# Fitting a helical minibinder to a PIN-family toxin

A site that places hydrophobic side chains beside charged ones poses a chemical problem: a binder has to cover the greasy surface without stranding charges away from water. Here the site belonged to a putative bacterial toxin-antitoxin system toxin of the PIN family, and the binder had 69 residues.

Target sequence: MKKNFKTPIVFFNASVIIAGFISVNGGSAKLLKYVKENKIKGVISEIIYDEVLRKSEKIGISPGEIKRKLFLIFENINKAPNEKLVQKFNNVVTDLGDSHVLASYIETKADFLVTLDKKHLLILTKKIKGLKIVSPKQLIERL

Starting binder: SIRTQEIAELKALRRRVERRYRRVAREYAAGIDPAKNAELLAELKDLGDLLPIITQKIEEAEAPLALEQ

This is the structural model for those sequences.
């Protein structure tokens, strides 16, 4: 029996995108390159898009450059997730700001959620069966 | 080396973000303009979220690279 494997769909948390903008080296930058190369399909929400813009300005990247980089990497920006689904995750997360990330990960039907957030998001993979929440290193190892 | 220069640049970035964090935290604590409290807390959240990312990039750059074995 042959395994028929399609290009993985990966939902990106803002932390990974920002880390890849800060440094061209390391797993985060490598994953952004993989999206440009169509080795993985990268998806984000408009909430993640806005977060990346806001935080990247605070590290000295102009809004025009951030928008250009995001346009080159992500073909589509998904609308904000359904609010009822977000509220369902409010009972699960320790930071209410993470509920929209989980809701979008589910709604986009992504195979993985990639994040650097060890404290709030990566730990959830141990608590909730069926969530594929990974660091950039962990994702690269599975590819 | 390129790696040493990257580490120095990341550390400089972290110092700039830390300085901005401390300035905003002092302004919030001083309570001079309560109408700004929500804005100041949101900025502290953003800066606080950035610091671990920068620190992790520094740690990765300082660690031995297994991929180049």
């Amino acid at each position: 029996m042959k395994k028929n494997f399609k290009t993985p769909i990966v939902f990106f948390n803002a932390s990974v995108i920002i880390a890849g903008f800060i440094s061209v080296n390391g797993g985060s930058a490598k994953l952004l390159k993989y999206v440009k190369e169509n080795k993985i399909k990268g998806v984000i929400s408009e909430i993640i898009y806005d977060e990346v813009l806001r935080k990247s300005e605070k590290i000295g990247i102009s809004p025009g450059e951030i928008k250009r980089k995001l346009f080159l990497i992500f073909e589509n920006i998904n609308k904000a997730p359904n609010e009822k689904l977000v509220q369902k995750f409010n009972n699960v997360v320790t930071d209410l700001g993470d509920s929209h990330v989980l809701a979008s990960y589910i709604e986009t039907k992504a195979d993985f959620l990639v994040t650097l957030d060890k404290k709030h998001l990566l730990i959830l993979t141990k608590k909730i069966k069926g969530l594929k929440i990974v660091s950039p290193k962990q994702l690269i190892e599975r590819l | 080396s390129i790696r040493t220069q990257e580490i120095a640049e990341l550390k400089a970035l972290r110092r700039r973000v830390e300085r901005r964090y401390r300035r905003v935290a002092r302004e919030y604590a001083a309570g001079i303009d309560p109408a700004k409290n929500a804005e100041l807390l949101a900025e502290l959240k953003d800066l606080g979220d950035l610091l671990p990312i920068i620190t992790q990039k520094i740690e990765e750059a300082e660690a031995p690279l297994a991929l180049e074995q």

All structures and binding effects described here were computed, not measured. Each mutant was compared with the baseline, the best design up to that point. Residues belong to the binder unless labelled as the target's.

## L47D

L47, on helix 2, rested against target K58. With aspartate there, predicted affinity fell sharply, and no reliable binding mode emerged. An acid near lysine can look attractive, but this position probably needed nonpolar contact with the lysine's carbon chain.

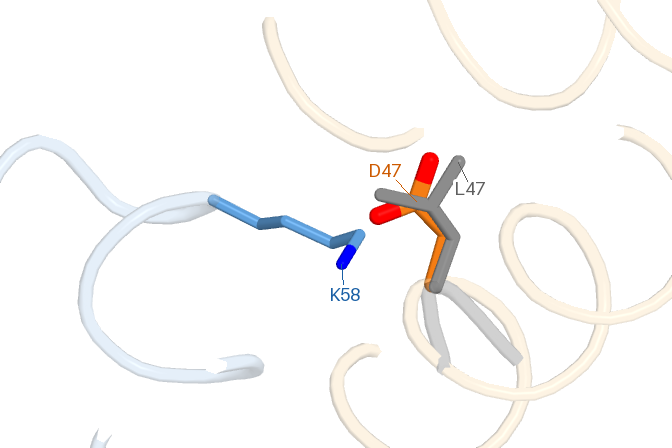
L47D overlaid on the baseline pose near target K58, with the old side chain gray, the new one orange and target residues blue. Dashes in these pictures mark polar contacts in a single prediction; the text counts only contacts that most of the models share.

## K45H + D46E

K45 formed a salt bridge with target D95, while D46 bridged to target R54 and K58 and touched target K55. The mutant was predicted to bind more weakly. H45 had no stable contact, whereas E46 kept the aspartate's partners. The lost bridge or the longer acid could have been responsible.

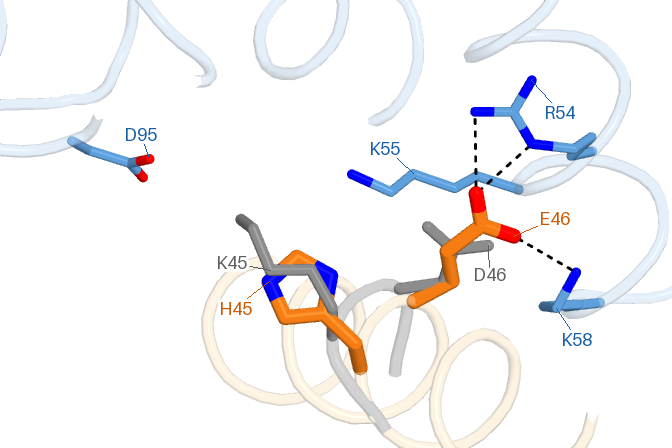
K45H and D46E with target R54, K55, K58 and D95.

## L13E + D49L

L13, on helix 1, lay against target I22 and I59. D49 paired with target K55 but sat near the like charge of target E51. Predicted affinity was far lower, and the complex could not be modelled confidently. Burying a charge against isoleucines and removing a salt bridge were both plausible costs.

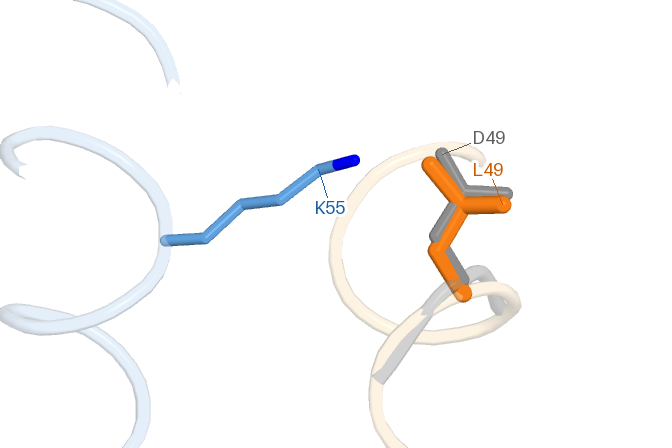
D49L overlaid on the baseline pose beside target K55.

## L10M + D46N

L10 grazed target I22, and D46 paired with target R54 and K58. These mutations were expected to hurt badly. No dependable pose remained. Neutral asparagine presumably could not replace the salt bridges, though methionine may have contributed.

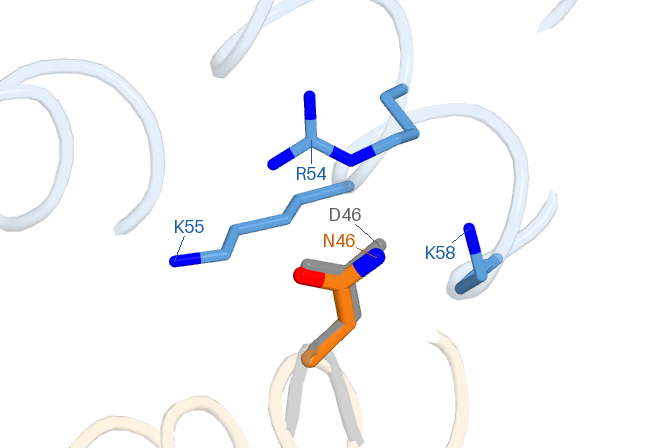
D46N overlaid on the baseline pose among target R54, K55 and K58.

## L10F + D46Y

The same positions, beside target I22 and the target's basic cluster respectively, became aromatic. Predicted affinity dropped steeply, leaving the binder's placement uncertain. Lost charge, added bulk or both may have been to blame.

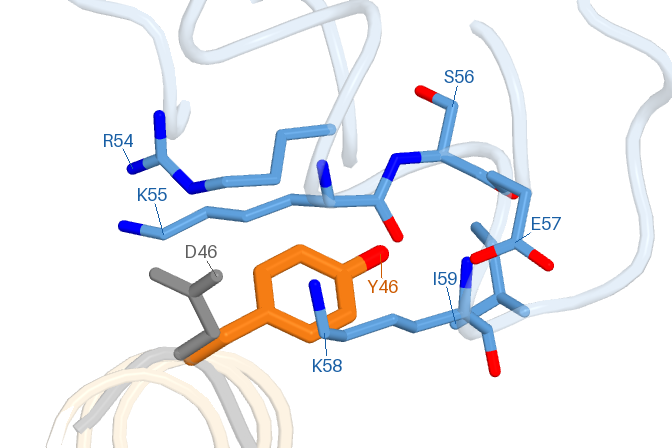
D46Y overlaid on the baseline pose, with target R54 through I59.

## E43D + G48S

On helix 2, E43 touched target K58, and G48 had no consistent partner. Predicted affinity rose, and this mutant became the baseline. D43 gained a salt bridge to target K58, while S48 stayed out of contact. The bridge may have helped, or replacing flexible glycine may have steadied the helix.

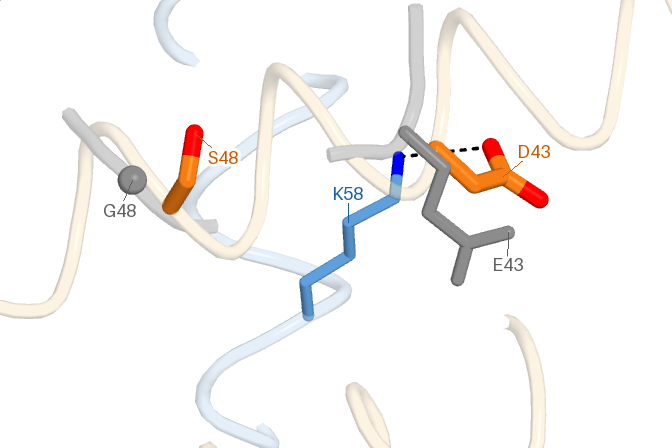
E43D and G48S with target K58.

## K57Q

K57, farther along helix 2, hydrogen-bonded to the backbone of target N25. The mutant was predicted to bind more tightly and was carried forward. Q57 gave up that bond and settled against target A19, I22 and S23. L10 also closed onto target I22, and E60 bonded to the backbone of target G27, although D43 lost some packing. Neutral glutamine probably suited this partly hydrophobic patch better than lysine.

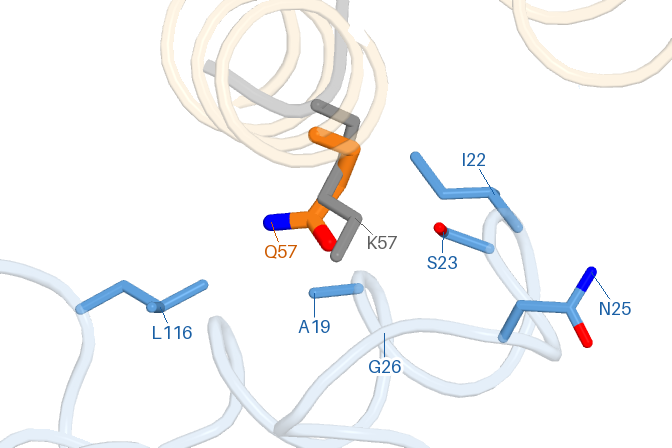
K57Q with target A19, I22, S23 and N25.

## R20T + L41A

R20, on helix 1, leaned on target K58, whereas L41 made no regular contact. Predicted affinity was essentially unchanged, and the baseline stayed. Neither new residue engaged the target, and D43 regained its packing against target K58. The arginine's contact appeared dispensable.

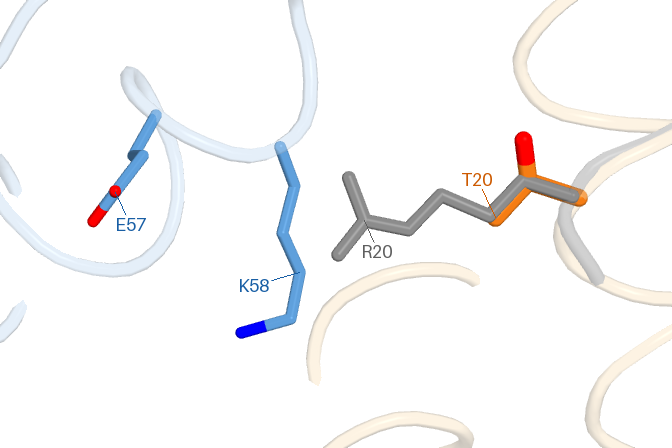
R20T near target E57 and K58.

## I2V

I2, near the amino terminus, brushed target N25. Shortening it left predicted affinity about level, so the mutation was not kept. V2 made no persistent contact, suggesting that this peripheral touch mattered little.

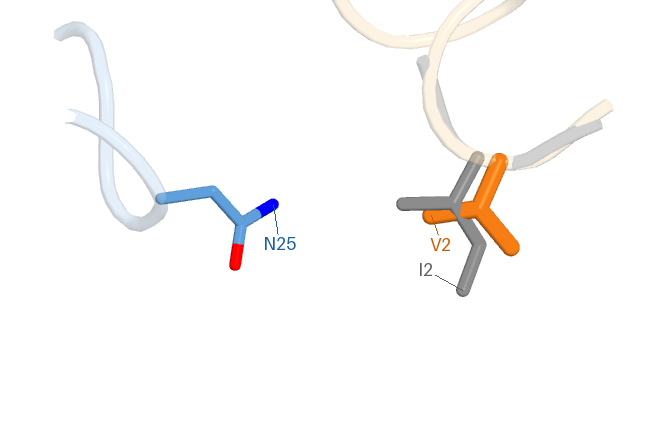
I2V near target N25.

## D43P + L50V

D43 paired with target K58, and L50 nestled against target I18, K55 and I59. The mutant was predicted to bind about as tightly and was set aside. P43 only skimmed target K58, V50 no longer reached target I18, and E60 lost its backbone bond. New contacts, from V17 to target I59 and from R20 to target E57, may have compensated.

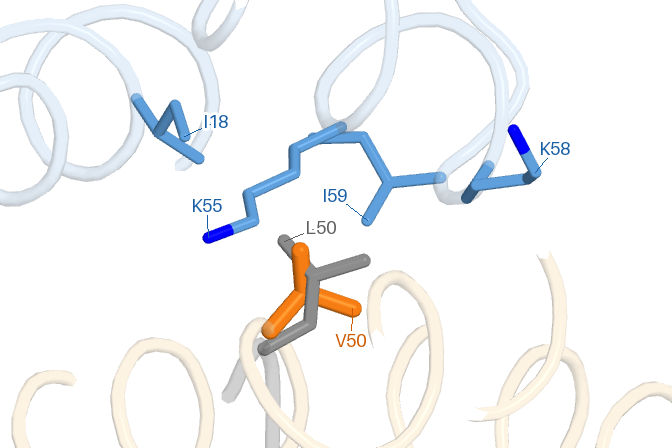
L50V with target I18, K55, K58 and I59.

## R19E

R19, on helix 1, had no lasting target contact. Reversing its charge hardly moved predicted affinity, and the baseline stood. E19 likewise found no partner, probably because it lay outside the interface.

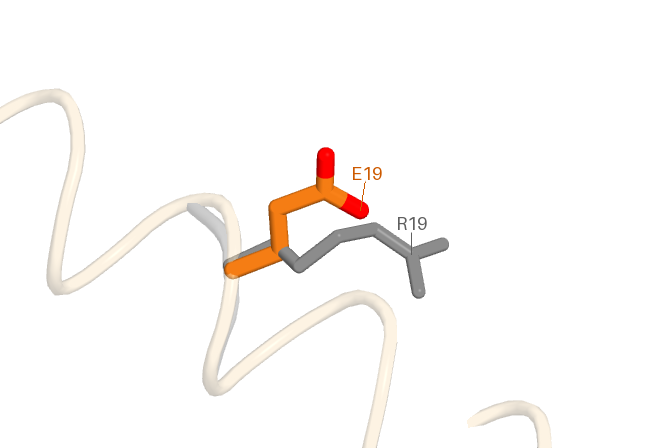
R19E, with no target residue near enough to draw.

## I2V + P64N

I2 lightly touched target N25, while P64, late in helix 2, had no stable target contact. Predicted affinity was higher, and both mutations entered the baseline. V2 grazed target N25, N64 stayed clear, and R20 gained a hydrogen bond to the backbone of target K58. Since I2V alone had been neutral, P64N or the combination seemed responsible. Their own contacts did not explain the gain, but removing proline may have regularized the helix.

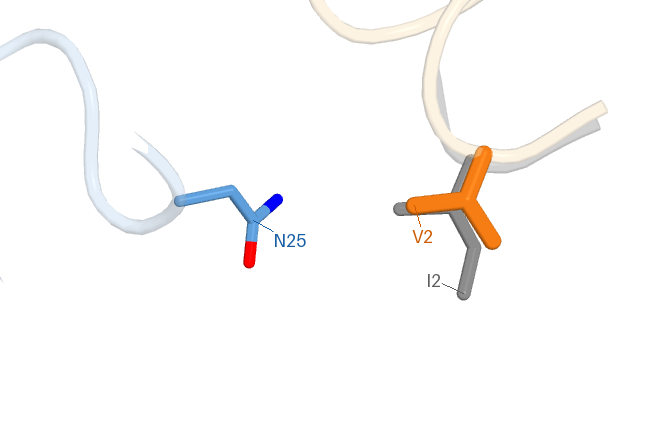
I2V in the double mutant, beside target N25.

## R20Y

R20 now both touched target K58 and bonded to its backbone. Tyrosine was expected to make little difference and was not adopted. Y20 kept the packing without the hydrogen bond, and D49 came near target E51. The bond apparently added little.

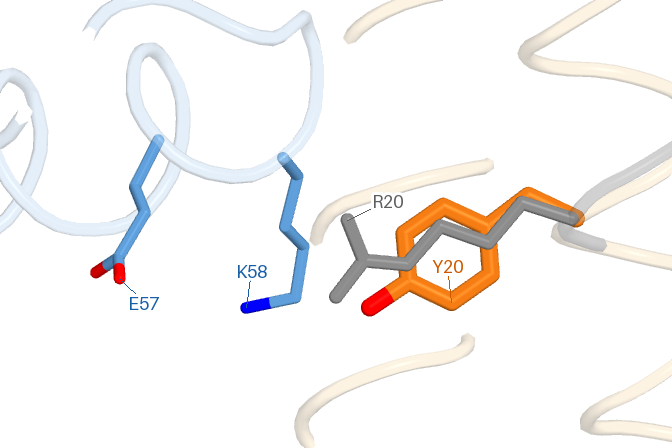
R20Y with target E57 and K58.

## S48G + Q57K

Two starting residues returned, replacing S48, which lacked a target partner, and Q57, which covered target A19, I22 and S23. Predicted affinity fell. K57 recovered its backbone bond to target N25, but L10 and I54 lost their packing against target I22, and R20 lost its backbone bond. This agreed with the earlier benefit of glutamine, although serine's share remained unresolved.

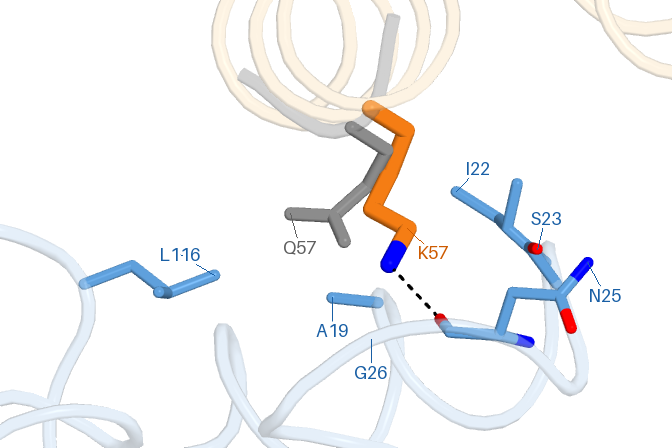
Q57K with target A19, I22, S23 and N25.

## D46W + I54Y

D46 sat among target R54, K55 and K58, and I54 met target I22. The mutant was predicted to bind far more weakly, with no trustworthy pose. The large rings may have crowded both patches, and tryptophan could not supply the acid's charge.

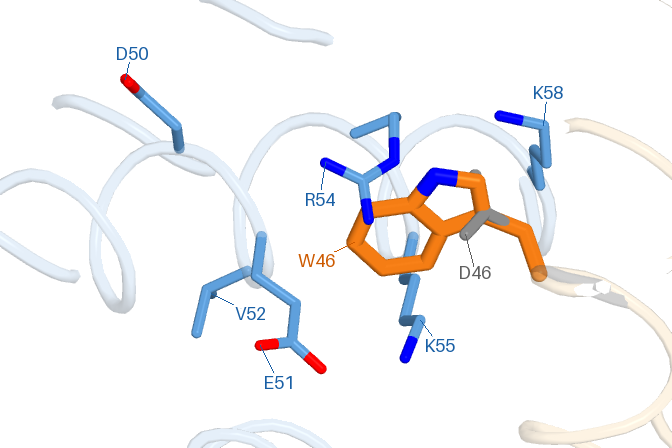
D46W overlaid on the baseline pose near target E51, R54, K55 and K58.

## D43L

D43 lay along target K58 and formed a salt bridge with it. Predicted affinity held roughly steady, so aspartate was retained. L43 preserved the packing, while R20 lost its own against that lysine. As with proline, the bridge from position 43 seemed optional.

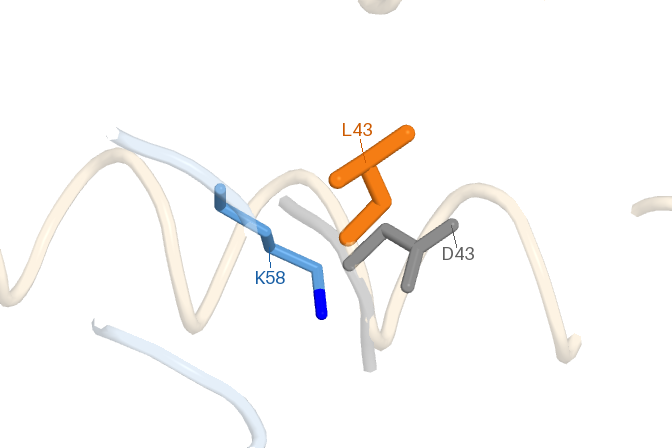
D43L beside target K58.

## I2V + E43D + G48S + K57Q + P64N

The best design overall carried these five mutations. Its predicted affinity was far higher than the starting binder's, and its interface was modelled with confidence.

Final binder: SVRTQEIAELKALRRRVERRYRRVAREYAAGIDPAKNAELLADLKDLSDLLPIITQQIEEAEANLALEQ

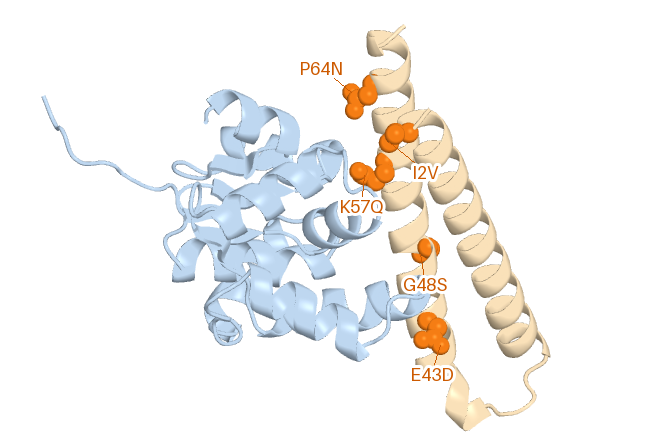
The final complex, with the target pale blue, the binder pale orange and the mutated side chains as orange spheres.

At the target's basic cluster of R54, K55 and K58, the predictions favored acids at binder positions 46 and 49, with leucine at 47. Along the target's hydrophobic patch of I18, A19, I22 and I59, the best model used aliphatic side chains: binder L10, L13, L50, I53 and I54. Glutamine was preferred to lysine at 57, and binder E6, Q56 and E60 added hydrogen bonds at the rim. Positions 19, 20 and 43 tolerated change, while removing glycine at 48 and proline at 64 accompanied gains.

The predictions argued most directly against aspartate at 47. They also disfavored every mutant that removed the acid at 46, and the one that charged position 13 while neutralizing 49, although these changes were only tried in pairs.